# Designing a nanobody against an Achromobacter antitoxin

The target is an MbcA/ParS/Xre antitoxin family protein from Achromobacter.

Target sequence: MPQPGPVAMSREYVVALYRGLRIVWLAELVFGDRDAARAWLDHPKVRLQGRAPLDTARTAREADLLERWLITIDEGNLI

Starting nanobody, numbered sequentially: QVQLVESGGGLVQPGGSLRLSCAASGIISNILRMGWYRQAPGKQRELVARSTSNGITNYADSVKGRFTISRDNDKSTVYLQMNSLKPEDTAVYYCNIMELLKETGEVEFSWGQGTQVTVSS

Here is the predicted structure of the unmutated complex.
């Protein structure tokens, strides 16, 4: 968070926050349990070269790939 | 590690009923979701019914009102009650469990071997 004094939030910052919120909500829907969703989102994945899923949601492209992965899990498909 | 054994399949006439069972062994507290899938010859495997650990259930449209998923926590068993069976329900039925491994944050799926359900005159 910026310090000190008032700092206008940039469009990029607001969009990044939106992406993170969408991923969290989708994971909660997929796993049906908030703690399980956080555990999945916060732990490093081999598929992500050691990065945690939530850390990869910085661009629209990365967020889209992560959302597709979560949808695949929700459908019961082996990945 | 969870091991799954399905039972209860067989041959039944249209309009009949069957109850499928899936007995789970191992560490059951990690299970987030249990479900039944089916695969008919020449078709892709499809979801039939699922139940989350928080009690949300989902059914395929083709089975709503006829099939009921339920759970017996004392026996670590999930059931699929299948009523008003139709020839279109003929398939191999598979039990599936989704786990989240808290140590690694990884999702794992376990599948049973399948049980045949045949509905014919």
């Amino acid at each position: 968070m910026p310090q000190p004094g008032p700092v206008a939030m940039s469009r990029e910052y607001v969009v990044a926050l939106y992406r993170g919120l969408r991923i969290v909500w989708l994971a909660e829907l997929v796993f049906g349990d908030r703690d399980a969703a956080r555990a999945w989102l916060d732990h490093p994945k081999v598929r992500l070269q050691g990065r945690a899923p939530l850390d990869t949601a910085r661009t629209a492209r990365e967020a889209d790939l992560l959302e597709r992965w979560l949808i695949t899990i929700d459908e019961g498909n082996l990945i | 590690q969870v091991q799954l054994v399905e039972s209860g399949g067989g041959l039944v006439q249209p309009g009949g009923s069957l109850r499928l069972s899936c007995a789970a062994s191992g560490i059951i507290s990690n299970i987030l979701r249990m479900g039944w899938y089916r695969q008919a010859p020449g078709k892709q495997r499809e979801l039939v019914a699922r139940s989350t650990s928080n009690g949300i259930t989902n059914y395929a449209d083709s089975v709503k009102g006829r099939f009921t998923i339920s759970r017996d926590n004392d026996k670590s068993t999930v059931y699929l009650q299948m009523n008003s069976l139709k020839p279109e329900d003929t398939a191999v039925y598979y039990c599936n469990i989704m786990e989240l491994l808290k140590e690694t944050g990884e999702v794992e799926f376990s599948w049973g071997q399948g049980t045949q359900v045949t509905v014919s005159s």

Every structure and outcome here is a model's prediction, not a laboratory measurement.

## 1. N30R

Problem: Asn30, in the binder's CDR1, has no lasting target contact. How would N30R affect predicted binding strength?

Solution: It decreases. The mutant cannot be placed reliably on the target, so contacts offer no explanation.

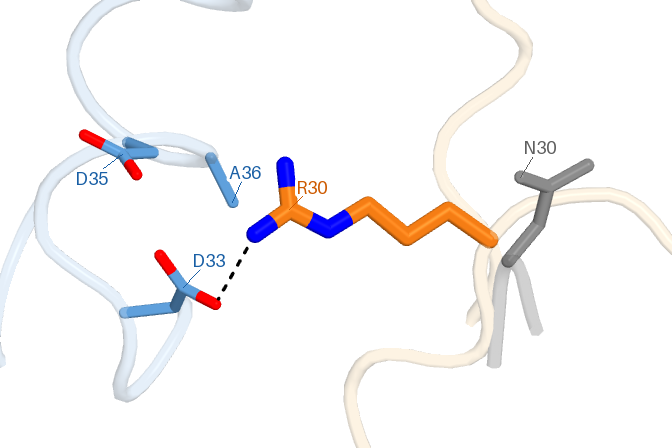
N30R near target Asp33, Asp35 and Ala36, with the old side chain gray, the new one orange and target residues blue. Throughout, dashed lines are the polar contacts of just the one model drawn; only those that persist from model to model count as bonds in the text.

## 2. E103L+G105L+E106G

Problem: In CDR3, Glu103 grazes target His43, Gly105 hydrogen-bonds through its backbone to target Lys45, and Glu106 brushes that lysine. True or false: E103L+G105L+E106G would boost predicted affinity.

Solution: False; it falls, and no dependable pose emerges. Any of the three substitutions could be responsible.

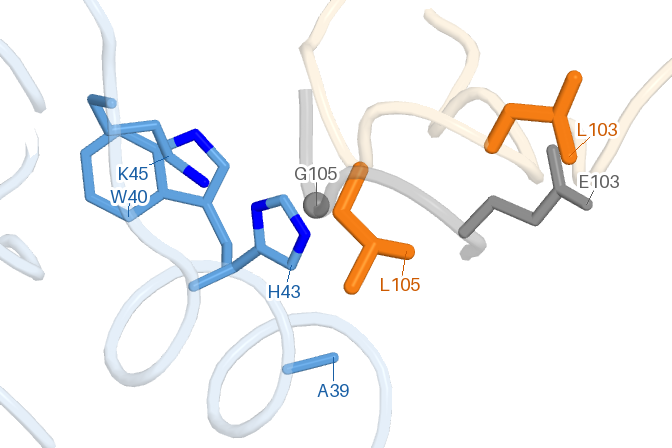
G105L and E103L near target Ala39, Trp40, His43 and Lys45.

## 3. F109Y

Problem: CDR3's Phe109 rests against target Ile73 and Gly76. How would F109Y change the modelled interaction?

Solution: It would weaken it, leaving the pose uncertain. Perhaps the added hydroxyl lengthens a rigid ring beyond what this spot accommodates.

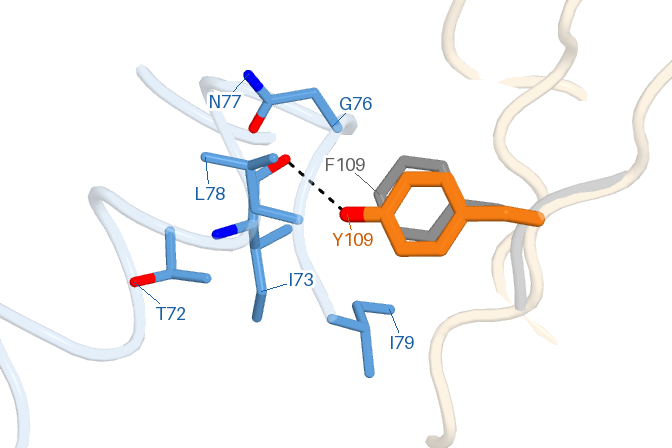
F109Y near target Ile73, Gly76 and Leu78.

## 4. T104I+E106Q+F109V

Problem: In CDR3, Thr104 skims target His43, Pro44 and Lys45, Glu106 brushes Lys45, and Phe109 meets target Ile73 and Gly76. Does T104I+E106Q+F109V undermine the baseline's predicted binding?

Solution: Yes, and the model finds no convincing placement. Valine may be too short at 109, but its effect is not isolated.

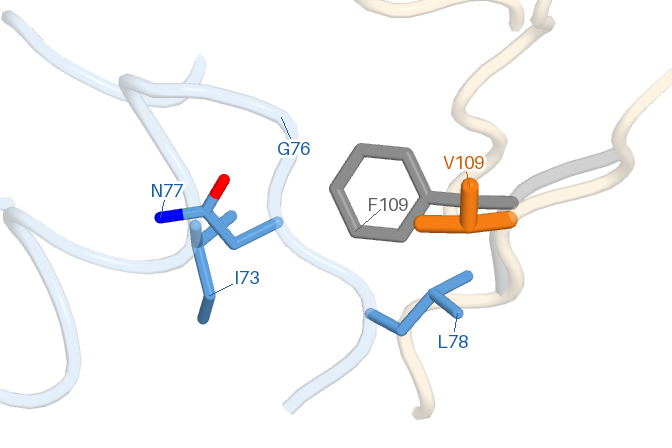
F109V near target Ile73, Gly76 and Leu78.

## 5. L100I+V107I+F109Y

Problem: In CDR3, Leu100 contacts target Ala36 and Trp40, Val107 target Phe31, and Phe109 target Ile73 and Gly76. Is L100I+V107I+F109Y worth pursuing for binding?

Solution: No, it is predicted to bind worse, with no reliable pose. F109Y already hurts alone, so the isoleucines cannot be judged.

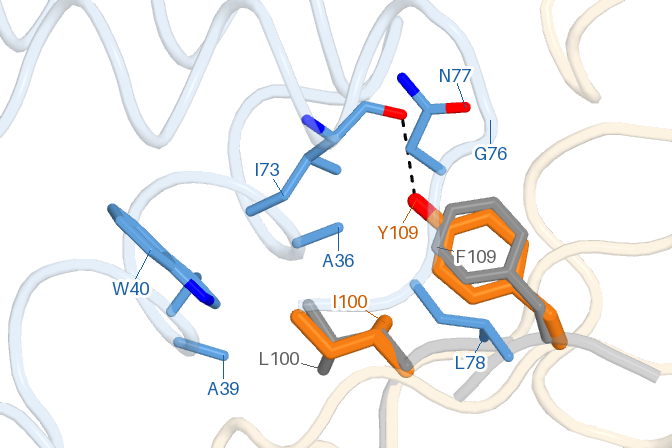
F109Y and L100I near target Ala36, Trp40, Ile73 and Gly76.

## 6. L32G

Problem: CDR1's Leu32 lies against target Phe31 and Ala36. What does L32G do to predicted binding strength?

Solution: It lowers it, and the pose becomes uncertain. Glycine probably leaves this hydrophobic patch uncovered.

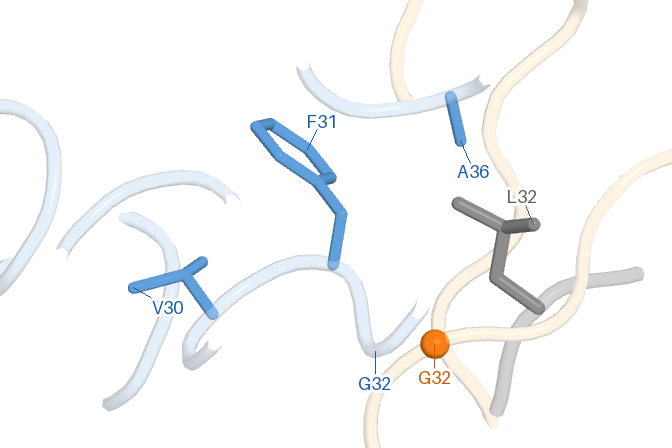
L32G near target Phe31 and Ala36.

## 7. L32V+G105Y+F109Q

Problem: Binder Leu32 touches target Phe31 and Ala36, Gly105 bonds to target Lys45, and Phe109 meets target Ile73 and Gly76. True or false: L32V+G105Y+F109Q would raise predicted affinity.

Solution: True, and this mutant becomes the baseline. Val32 retains only the Ala36 contact. Tyr105 keeps the backbone bond and reaches target Ala39 and His43, while Gln109 hydrogen-bonds to Ile73's backbone and still touches Gly76. Binder Thr52 now meets target Gly32, and Val107 reaches Ile73. Broader coverage and the new bond plausibly help, though no single substitution can take the credit.

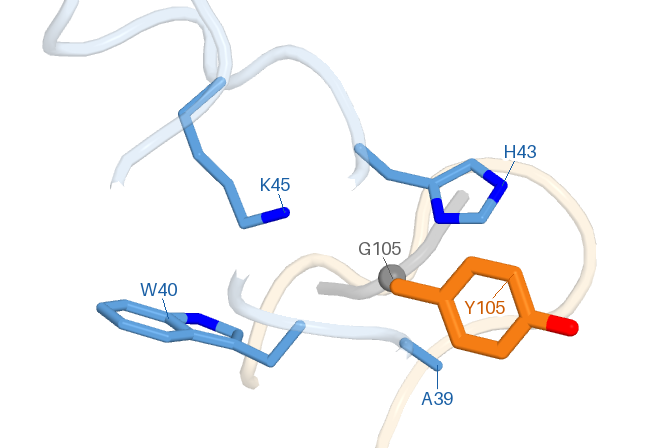
G105Y near target Ala39, Trp40, His43 and Lys45.

## 8. T52S

Problem: CDR2's Thr52 sits against Gly32, in a target loop. How would T52S change the modelled interaction?

Solution: It would hardly change it, so Thr52 stays. Serine keeps the contact and hydrogen-bonds to Gly32's backbone, suggesting that either small hydroxyl side chain fits.

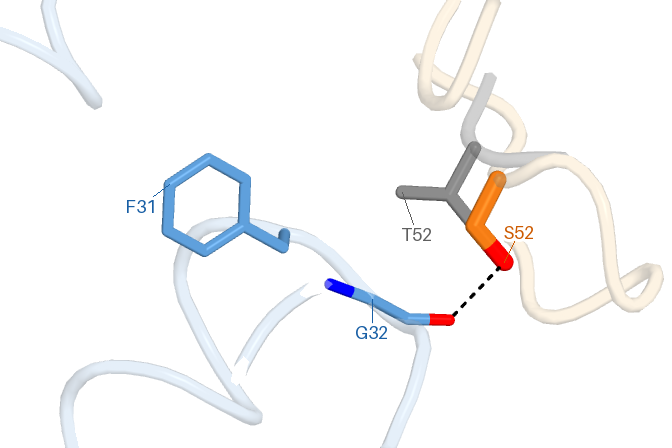
T52S near target Phe31 and Gly32.

## 9. N54G

Problem: CDR2's Asn54 hydrogen-bonds to the backbone of target Gly32. Does N54G undermine the baseline's predicted binding?

Solution: No, it improves it greatly and becomes the baseline. Gly54 uses its own backbone to bond with Gly32's backbone and with target Asp33, and binder Val32 gains contact with target Phe31. Shedding the side chain probably lets CDR2 settle closer to the target loop.

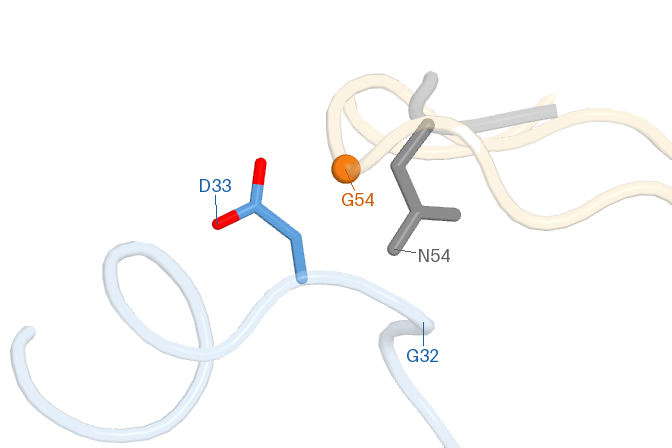
N54G near target Gly32 and Asp33.

## 10. T52I+L100I+T104S

Problem: Binder Thr52 now touches and hydrogen-bonds to target Gly32, Leu100 contacts target Ala36 and Trp40, and Thr104 skims target residues 43–45. Is T52I+L100I+T104S worth pursuing?

Solution: No, predicted binding is far worse, without a trustworthy pose. Isoleucine lacks Thr52's hydroxyl, which may matter, but the other substitutions could contribute.

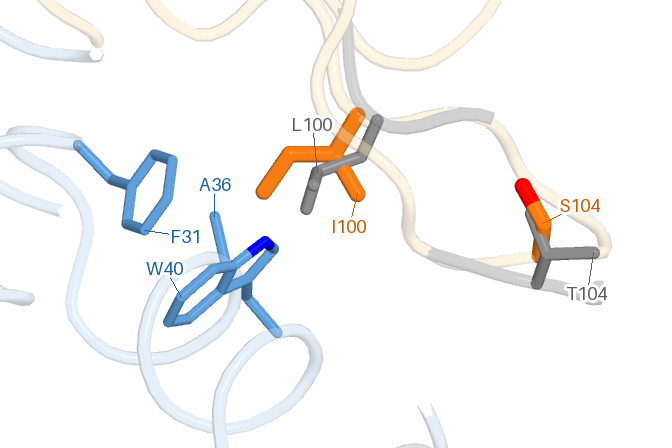
L100I and T104S, with target Phe31, Ala36 and Trp40.

## 11. E103R

Problem: CDR3's Glu103 has no persistent target contact in this baseline. How does E103R affect predicted binding strength?

Solution: It is essentially unaffected, and Glu103 stays. Arginine finds no lasting partner either, which likely explains why reversing the charge matters so little.

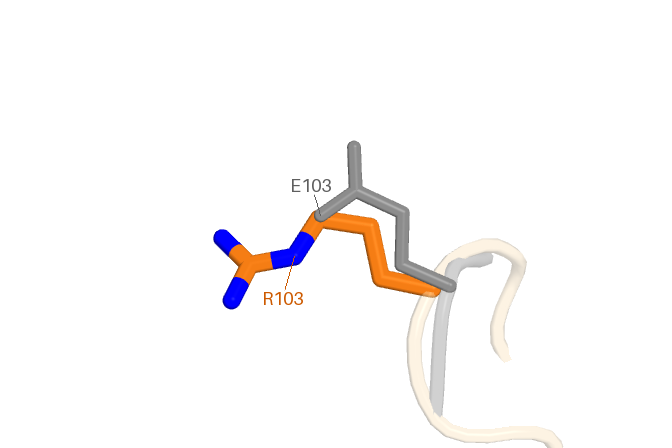
E103R, with no target residue close enough to draw.

## 12. V32S+T52N+Y105F

Problem: Binder Val32 touches target Phe31 and Ala36, Thr52 bonds to target Gly32, and Tyr105 lies against target Ala39 and His43. True or false: V32S+T52N+Y105F would boost predicted affinity.

Solution: False; it drops sharply. Ser32 trades hydrophobic contacts for a bond to Phe31's backbone, and Asn52 touches Gly32 without bonding. Binder Ser53 and Gly54 lose their bonds to target Asp33, and Ile56 leaves Gly32. Phe105 preserves the ring's contacts, so suspicion falls on the other two substitutions.

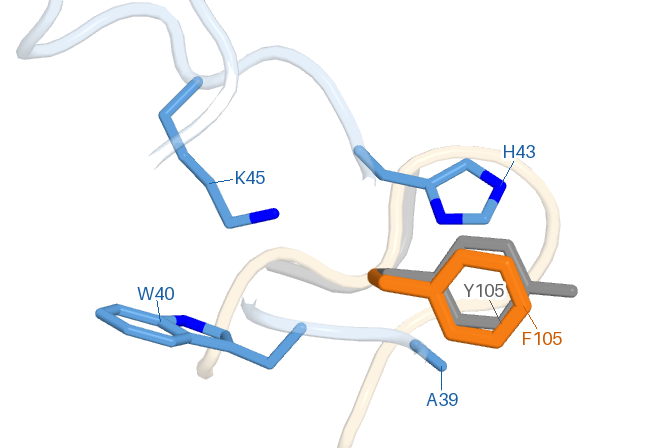
Y105F near target Ala39, Trp40, His43 and Lys45.

## 13. G54L+M98W+Y105T

Problem: Binder Gly54 bonds to target Gly32 and Asp33, CDR3's Met98 contacts target Phe31 and Ile73, and Tyr105 meets target Ala39 and His43. How would G54L+M98W+Y105T change the modelled interaction?

Solution: It would weaken it greatly, leaving no credible placement. Leucine and tryptophan may crowd the interface while threonine covers less of it, but these effects cannot be separated.

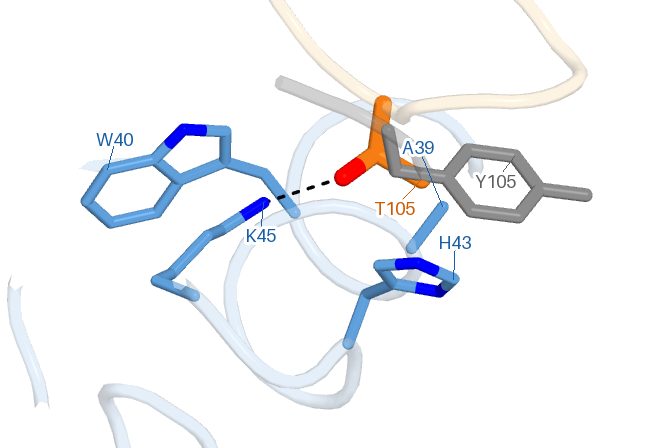
Y105T near target Ala39, Trp40, His43 and Lys45.

## 14. M98N

Problem: Binder Met98 lies against target Phe31 and Ile73. Does M98N undermine the baseline's predicted binding?

Solution: Yes, severely. Asn98 bonds to Ile73's backbone, and binder Tyr37 and Gln109 gain bonds to the backbones of target Glu75 and Gly76, respectively. However, Met98's hydrophobic contacts vanish, binder Val32 leaves target Ala36, and binder Arg33 loses its bond to target Val30 and its salt bridge with target Asp74. New hydrogen bonds apparently cannot replace the nonpolar packing.

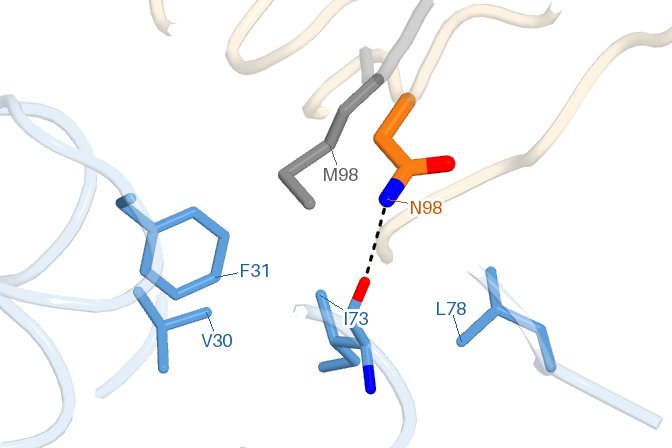
M98N near target Phe31 and Ile73.

## 15. V32L+E103R+Q109F

Problem: Binder Val32 touches target Phe31 and Ala36, Glu103 has no lasting partner, and Gln109 bonds to target Ile73 and touches Gly76. Is V32L+E103R+Q109F worth pursuing?

Solution: No, it is predicted to bind far worse. Leu32 keeps valine's contacts, Arg103 remains unengaged, and Phe109 touches Ile73, Gly76 and target Leu78 without the bond. Binder Arg33 and Arg50 gain contacts with target Asp74, but Thr52, Ser53 and Gly54 each lose a bond to the target's Gly32–Asp33 loop. Since E103R alone is neutral, one or both restored residues may be shifting CDR2.

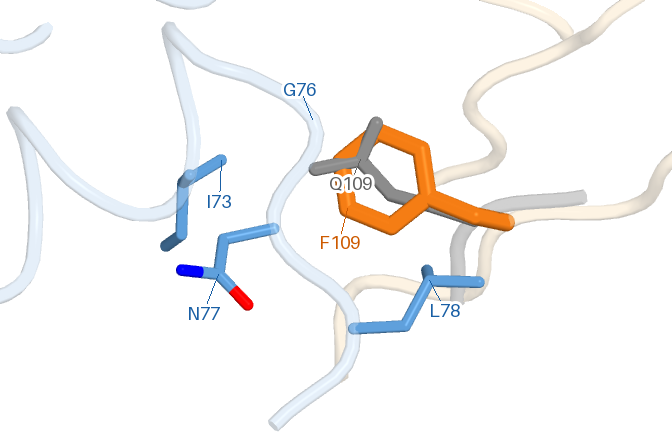
Q109F near target Ile73, Gly76 and Leu78.

## 16. T52L

Problem: Binder Thr52 touches target Gly32 and bonds to its backbone. What is the impact of T52L on predicted binding strength?

Solution: It decreases steeply. Leucine touches Gly32 but has no hydroxyl to bond with. Binder Ser53 loses its bond to target Asp33, and Val32 loses target Phe31 and Ala36, suggesting that the extra bulk displaces neighboring residues.

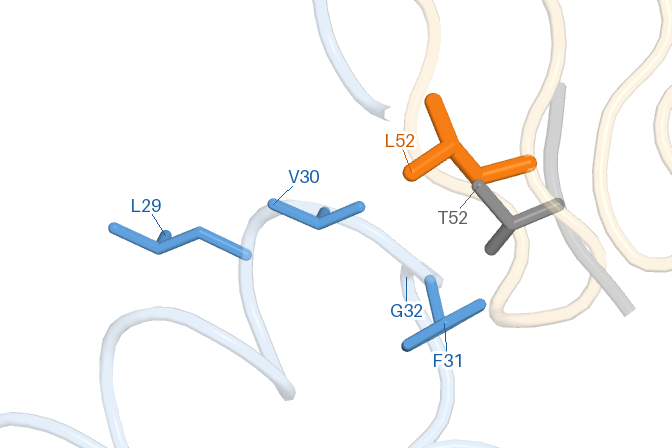
T52L near target Phe31 and Gly32.

## What the predictions favor

The best design carries L32V+N54G+G105Y+F109Q. It is predicted to bind far better than the start, with moderate confidence in its interface.

Final sequence: QVQLVESGGGLVQPGGSLRLSCAASGIISNIVRMGWYRQAPGKQRELVARSTSGGITNYADSVKGRFTISRDNDKSTVYLQMNSLKPEDTAVYYCNIMELLKETYEVEQSWGQGTQVTVSS

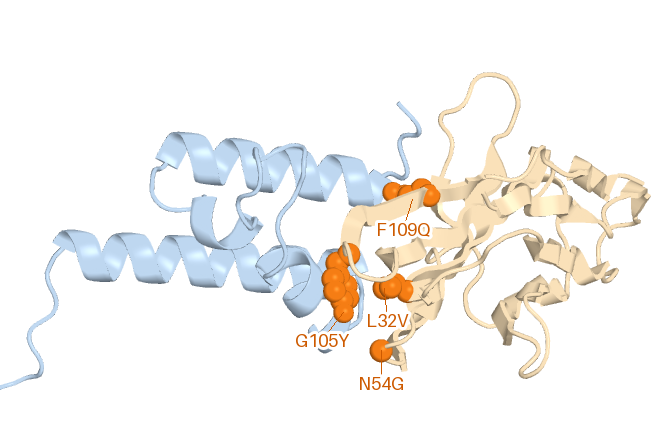
The final complex, with the target pale blue, the binder pale orange and side chains that differ from the start as orange spheres.

The predictions favor small CDR2 residues against the target's Gly32–Asp33 loop: threonine or serine at 52 and glycine at 54, with Ser53 bonding alongside. They also favor nonpolar cover for the helical surface around target Phe31, Ala36, Trp40 and Ile73, supplied by binder Val32, Met98, Leu100 and Val107.

A ring at binder 105 against target Ala39 and His43 and a glutamine at 109 bonding to target Ile73 appear useful, though neither is tested alone. Binder Arg33 and Arg50 form salt bridges with target Asp74, and framework Trp111 covers target Gly76 and Leu78, but these positions are never varied.

The predictions argue against bulk at binder 52, a polar replacement for Met98, and glycine at 32. Arginine at 30 and tyrosine at 109 each weaken the starting design's predicted binding, while reversing the charge at 103 offers no gain.